The target is a BLUF domain-containing protein from Chromobacteriaceae.

Target sequence: MIRLIYSSALNPAYSVQELHGLLAGYRARNQRMGINSLLLLMNKDFLQMLEGEEAAVDELYDFIQHDQHHLQLTLLSRETVDEPCFPDQPLMFVDTEELARKLGHPVHLSNIALHGELDHAERAKRFVQEFINGKWHHHLPNGQNPQVVHRH

Starting nanobody, numbered sequentially along the chain: DVQLVESGGGLVQPGGSLRLSCVASGFTFSGSFMGWVRQAPGKGLEWVSYITRKSFTRYADSVEGRFAISRDNAKNTLYLQMNRLKPEDTAVYYCAKEYVGPGSAPDGGFDIAGQGTQVTVSS

The two are predicted to dock like this:
Amino acid sequence: MIRLIYSSALNPAYSVQELHGLLAGYRARNQRMGINSLLLLMNKDFLQMLEGEEAAVDELYDFIQHDQHHLQLTLLSRETVDEPCFPDQPLMFVDTEELARKLGHPVHLSNIALHGELDHAERAKRFVQEFINGKWHHHLPNGQNPQVVHRH
Amino acid sequence: DVQLVESGGGLVQPGGSLRLSCVASGFTFSGSFMGWVRQAPGKGLEWVSYITRKSFTRYADSVEGRFAISRDNAKNTLYLQMNRLKPEDTAVYYCAKEYVGPGSAPDGGFDIAGQGTQVTVSS
């Protein structure tokens, strides 16, 4: 199986609420394809991971590149893996701002249920940690660039 | 308007074979993920098989190794080759188009638009 990791930005023509309306459909498609996925949302930017059979993951990634809801797709990693990081999760969606409000503190890696201790699992966890820390954000902000404002 | 016309059903003995066809119109067939669902007498809809644009395929456990889904994008036609048929395969078979969009169907699922085709496996 493979794990594919990419970043993208939410198309400014769509709201976060409209995105929530699509999650059931995304989850059902991933389940039918035998794909497990993580979709991490922060400041209207995404980090997404896809795990599954190579042909299925590659086809879904190609399909997503033409999806109007995503802009600036950037492939970060594609590797062969022997164990999943998020088994039985057709779509694990994490809105980090919403989760941080619920927790009463900023989101930490430990708040995201990633499995495994092999080298490739540790690499996947590092991508999540770095994204939470502000790396790979491609957001076209509502008038602001988070990297310009949040370099501290 | 999505139109899906199923055919190729019939009466067959256990161990026999049938090939179902579905002719599609009213949408871009080659850009769609497609599937077969079935409804046995007195039961709900059951997912049977799934095919993507580039012909990645998946099957329900009950039919894997016996059924083969395929597509001909030039003819806007979806196929289901059914082999080693069992009485448990008796159902109306529907061709279905995947829908994923704003206000998705409750199951994020498949649109059925045809009347289906009856398959009866009887000794």

All structures and binding outcomes here are computed predictions, untested by experiment.

## Mutant 1: R53Y+G101F

Binder R53 forms salt bridges with target E59 and D62 and rests against F63, while binder G101 grazes target G21 and L22. In simulations, R53Y+G101F is predicted to bind far less favorably than the starting design. No reliable pose emerges. Lost charge pairing or added bulk at 101 could be responsible.

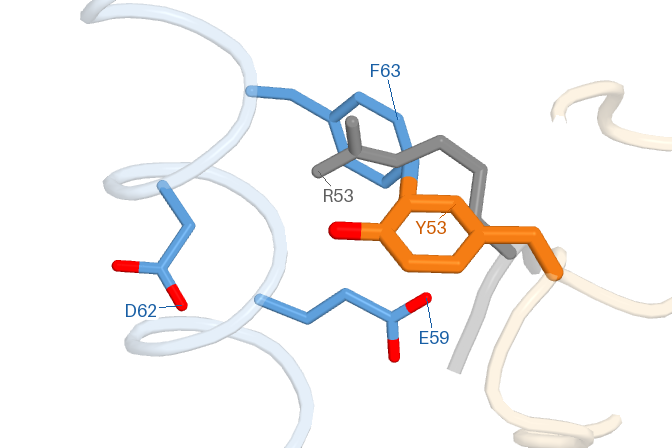
R53Y beside target E59, D62 and F63, with the old side chain gray, the new one orange and target residues blue. These views use one predicted model apiece and draw its polar contacts as dashes; only those that persist from model to model count as bonds in the text.

## Mutant 2: R58Y+G101D+G108F

Binder R58 contacts target M33 and hydrogen-bonds to its backbone, G101 skims target G21 and L22, and the G108 backbone hydrogen-bonds to target R32. The mutant is predicted to bind far less strongly than the start. Its placement is uncertain, and no single mutation can be blamed.

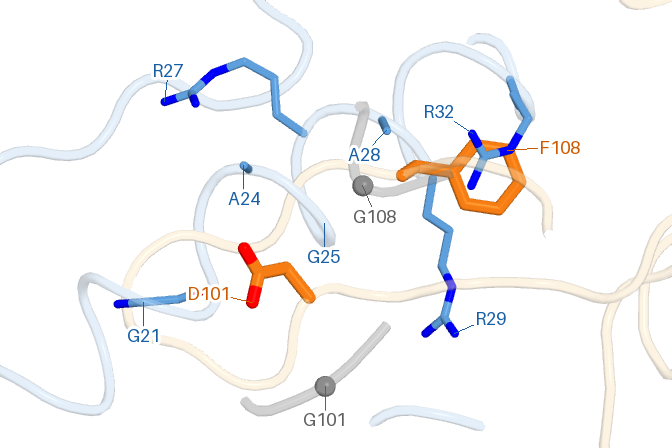
G108F and G101D, laid onto the earlier pose, with target G21, A24, G25, R27, A28, R29 and R32.

## Mutant 3: F56E

Binder F56 lies against target M33, E53, A55 and A56. If you make F56E, predicted binding drops sharply. The binder finds no dependable pose, probably because glutamate gives up nonpolar packing and brings a negative charge near target E53.

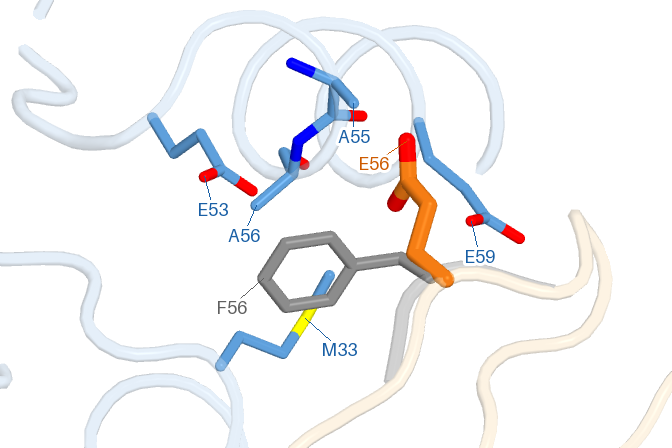
F56E, laid onto the earlier pose, with target M33, E53, A55, A56 and E59.

## Mutant 4: P102V

Binder P102 only brushes target L22. According to the structural model, P102V greatly decreases predicted binding. No clear pose remains, which so slight a contact cannot explain. Proline's restricted backbone may hold the loop in shape.

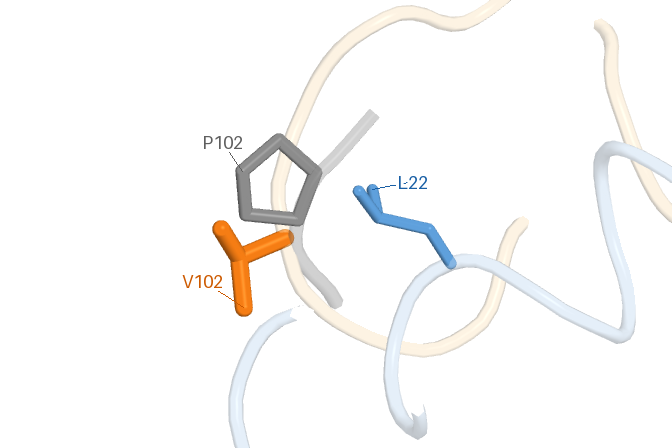
P102V beside target L22.

## Mutant 5: V100I+F110L

Binder V100 sits against target G25 and Y26, and F110 against target R32. The pair is worth a look, because it improves predicted binding, and it becomes the best design so far.

I100 keeps valine's contacts and also reaches target R29, while L110 stays on target R32. Elsewhere, binder R58 gains contact with target R32, and binder F56 loses target A55. The longer isoleucine may fit the helix surface better, but its effect cannot be separated from leucine's.

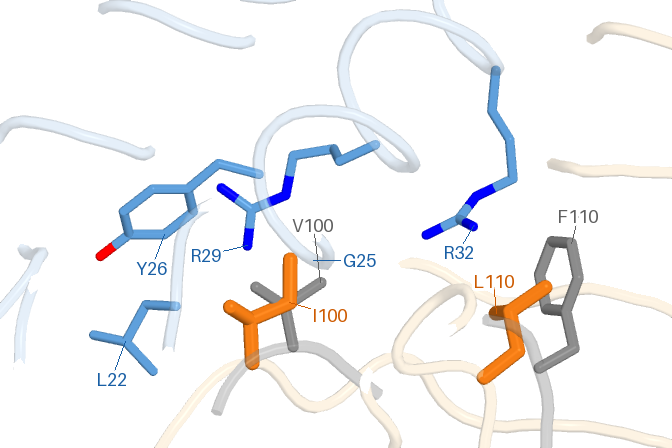
V100I+F110L with target L22, G25, Y26, R29 and R32.

## Mutant 6: G31N

Binder G31 makes glancing contact with target F63. The modelled G31N complex is about as tight as that of the best design so far, and the mutation is not kept. Asparagine remains just as peripheral, which probably explains the tolerance.

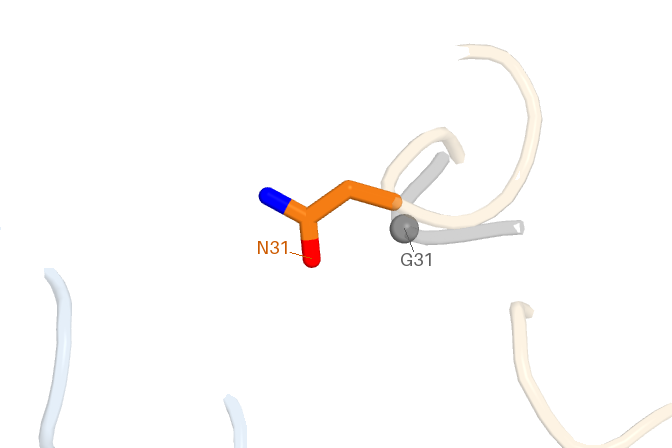
G31N, with no target residue close enough to draw.

## Mutant 7: F33I+Y50W+I100Q

Binder F33 contacts target R29, M33 and F63, Y50 contacts target R32, and I100 covers target G25, Y26 and R29. In simulations, this mutant is predicted to bind less favorably than the best design so far.

The pose shifts, and I33 retains only target F63. W50 touches target R32 and M33 and hydrogen-bonds to the R32 backbone. Q100 moves to target F63 and H66, bonding to the F63 backbone. The new hydrogen bonds apparently do not repay the packing lost around target R29.

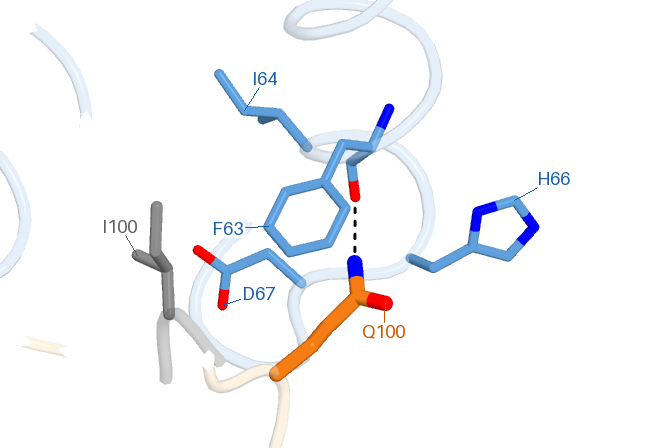
I100Q, with the old binder laid onto the new pose, near target F63, I64, H66 and D67.

## Mutant 8: G31V+F33V+E98Q

Binder G31 grazes target F63, F33 spans target R29, M33 and F63, and E98 forms salt bridges with target R29 and R32. The mutant is expected to bind far less strongly than the best design so far. It has no trustworthy pose. Removing the aromatic ring and neutralizing the glutamate are both plausible causes.

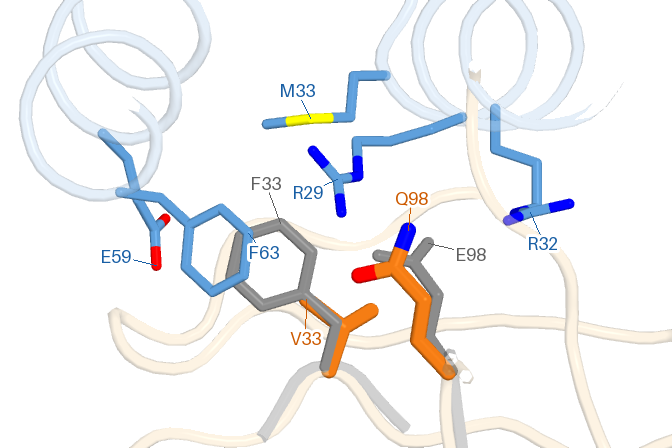
E98Q and F33V, laid onto the earlier pose, with target R29, R32, M33, E59 and F63.

## Mutant 9: K54H+F56Y+I100W

Binder K54 leans on target E59 and hydrogen-bonds to it through its own backbone. F56 touches target M33, E53 and A56, and I100 touches target G25, Y26 and R29. If you make these mutations, predicted binding falls steeply. No settled pose results; tryptophan or tyrosine's added hydroxyl may crowd a close fit.

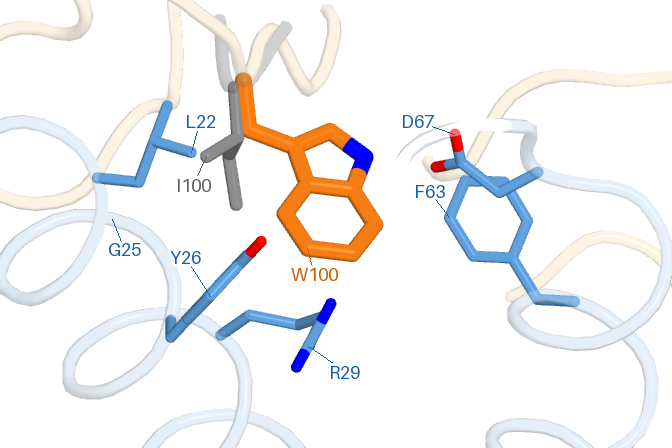
I100W with target L22, G25, Y26, R29, F63 and D67.

## Mutant 10: A105R

Binder A105 has no lasting contact with the target. According to the model, A105R leaves computed binding essentially unaffected, and alanine stays. Arginine finds no steady partner either, suggesting that this side chain lies outside the interface.

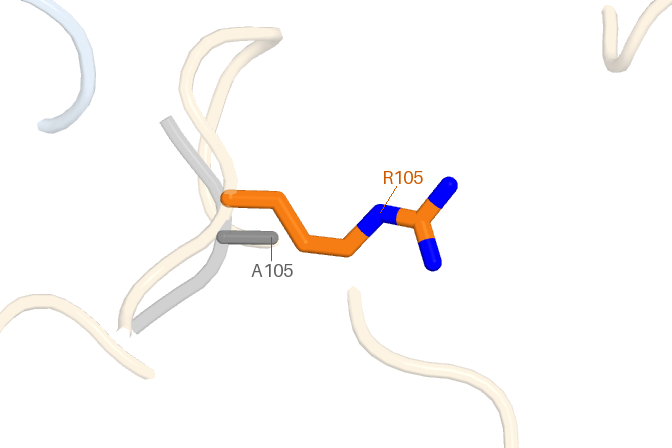
A105R, with no target residue near enough to show.

## Mutant 11: R58S

Binder R58 lies along target R32 and M33. R58S deserves attention because it improves computed binding, and it joins V100I+F110L in the best design so far.

S58 hydrogen-bonds to the backbone of target R32, while binder F33 loses contact with target M33. A small, neutral side chain probably suits this spot because it offers a hydrogen bond without placing another positive charge beside the target's arginine.

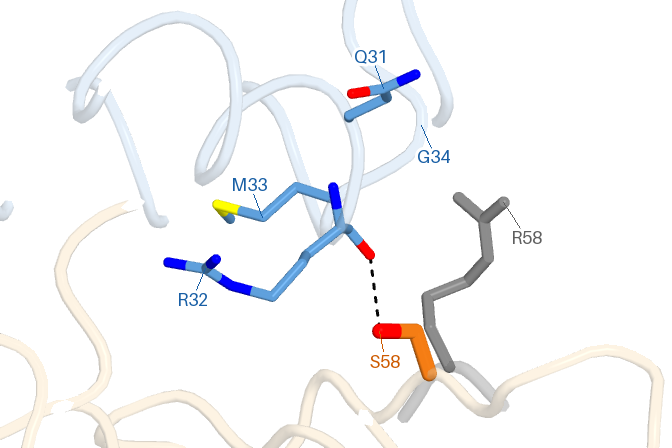
R58S with target Q31, R32, M33 and G34.

## Mutant 12: G103D

Binder G103 makes no steady contact with the target. The G103D complex is predicted to be about as tight as that of the best design so far, which stays unchanged. D103 also lacks a partner. Binder F33 and P102 gain packing against target M33 and L22, respectively, to no evident benefit.

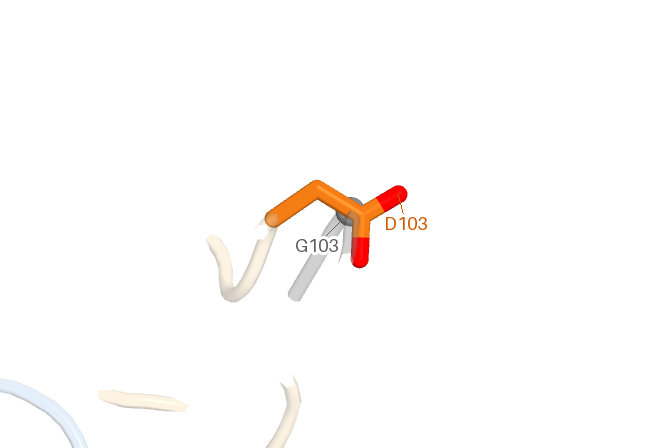
G103D, with no target residue within drawing range.

## Mutant 13: S58R+A105G+L110F

Binder S58 bonds to the backbone of target R32, L110 rests on that same residue, and A105 has no stable partner. In simulations, this mutant's computed binding is far less favorable than that of the best design so far.

R58 touches target R32 and M33 and bonds to the M33 backbone, G105 brushes target A24, and F110 contacts target R32. Binder T52 loses target M33. Restoring arginine probably costs something, given mutant 11, but the other mutations may contribute.

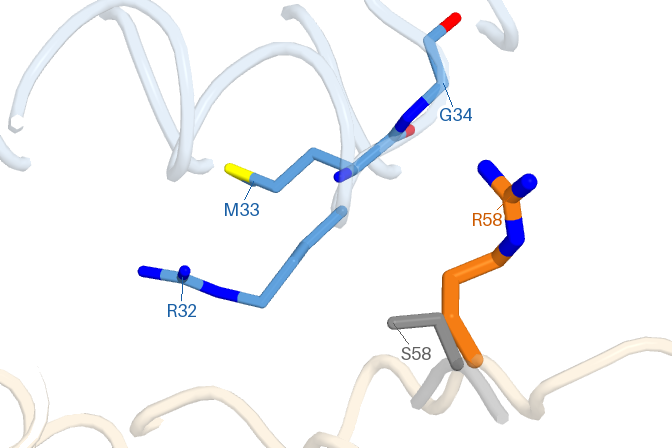
S58R with target R32, M33 and G34.

## Mutant 14: G101I

Binder G101 just reaches target L22. G101I is predicted to bind far less strongly. Isoleucine makes no lasting target contact, and binder F33 regains target M33, so contacts do not explain the loss. The loop may need glycine's small size or backbone freedom, which would also fit mutants 1 and 2.

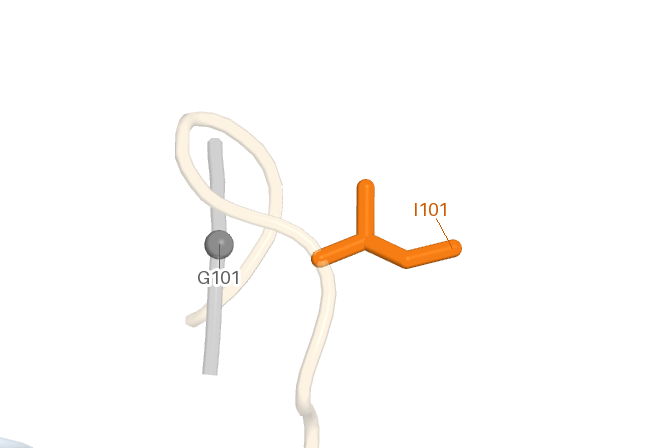
G101I, with the old binder laid onto the new pose and no target residue close enough to draw.

## Mutant 15: K54R+G103D+G108D

Binder K54 rests on target E59, the backbones of K54 and G108 hydrogen-bond to target E59 and R32, respectively, and G103 has no steady partner. If you make these mutations, predicted binding goes up, and all three are carried forward.

R54 keeps lysine's contacts and adds a salt bridge to target D62, a pairing K54 had in the starting design. D108 keeps the backbone bond, and D103 remains unpartnered. Binder F33 gains target M33 and E59, while binder Y50 loses M33. Better charge matching at 54, and perhaps 108, may explain the gain, though neither is tested alone.

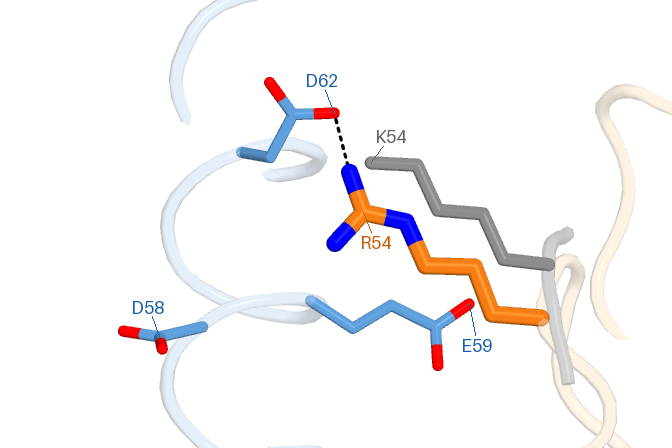
K54R with target D58, E59 and D62.

## Mutant 16: T52N+R54K+I100E

Binder T52 touches target M33 and hydrogen-bonds to E59, R54 engages target E59 and D62, and I100 covers target L22, G25, Y26 and R29. According to the model, these mutations greatly decrease predicted binding relative to the best design so far. No convincing pose forms. A charge on the packing surface at 100 is a plausible cause, as is disturbed bonding around target E59.

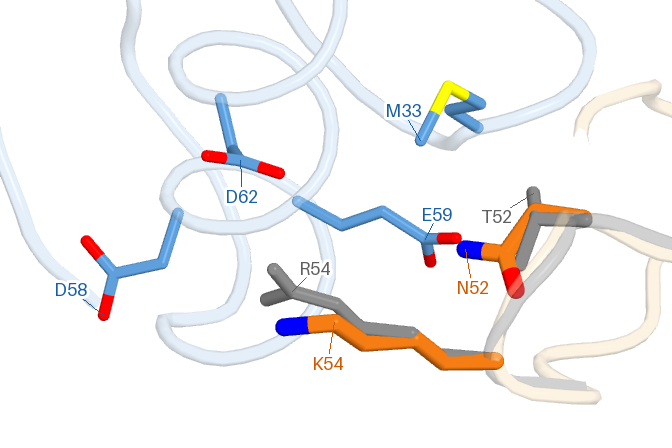
T52N and R54K, laid onto the earlier pose, with target M33, D58, E59 and D62.

## What the target favors

The best design overall is mutant 15, which carries K54R+R58S+V100I+G103D+G108D+F110L. It is predicted to bind far better than the start, with a confidently modelled interface.

Final sequence: DVQLVESGGGLVQPGGSLRLSCVASGFTFSGSFMGWVRQAPGKGLEWVSYITRRSFTSYADSVEGRFAISRDNAKNTLYLQMNRLKPEDTAVYYCAKEYIGPDSAPDDGLDIAGQGTQVTVSS

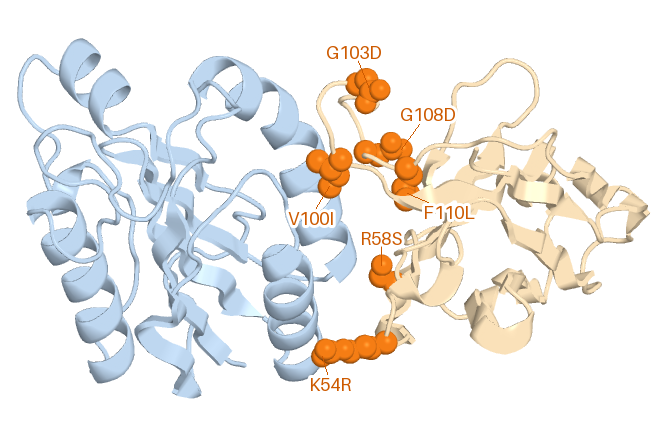
The final complex, with the target pale blue, the binder pale orange and side chains that differ from the start as orange spheres.

The predictions favor a binder that matches two oppositely charged patches. Target E59 and D62 pair with binder R53 and R54, supported by a hydrogen bond from T52. Target R29 and R32 pair with binder E98, and R32 is further surrounded by binder W47, Y50, L110, the backbone at 108 and a small polar serine at 58.

Nonpolar packing completes the favored interface: binder F33 against target R29, M33, E59 and F63, binder F56 against target M33 and A56, and a medium aliphatic side chain at 100 against target L22, G25, Y26 and R29. Binder positions 31, 103 and 105 tolerate the single mutations tried, without gain.

The predictions favor keeping binder G101 and P102, and avoiding glutamate at 56 and arginine at 58. Less certainly, since the evidence comes from combined mutations, they also disfavor shrinking F33, removing the charges at 53 or 98, and placing a polar or very bulky side chain at 100.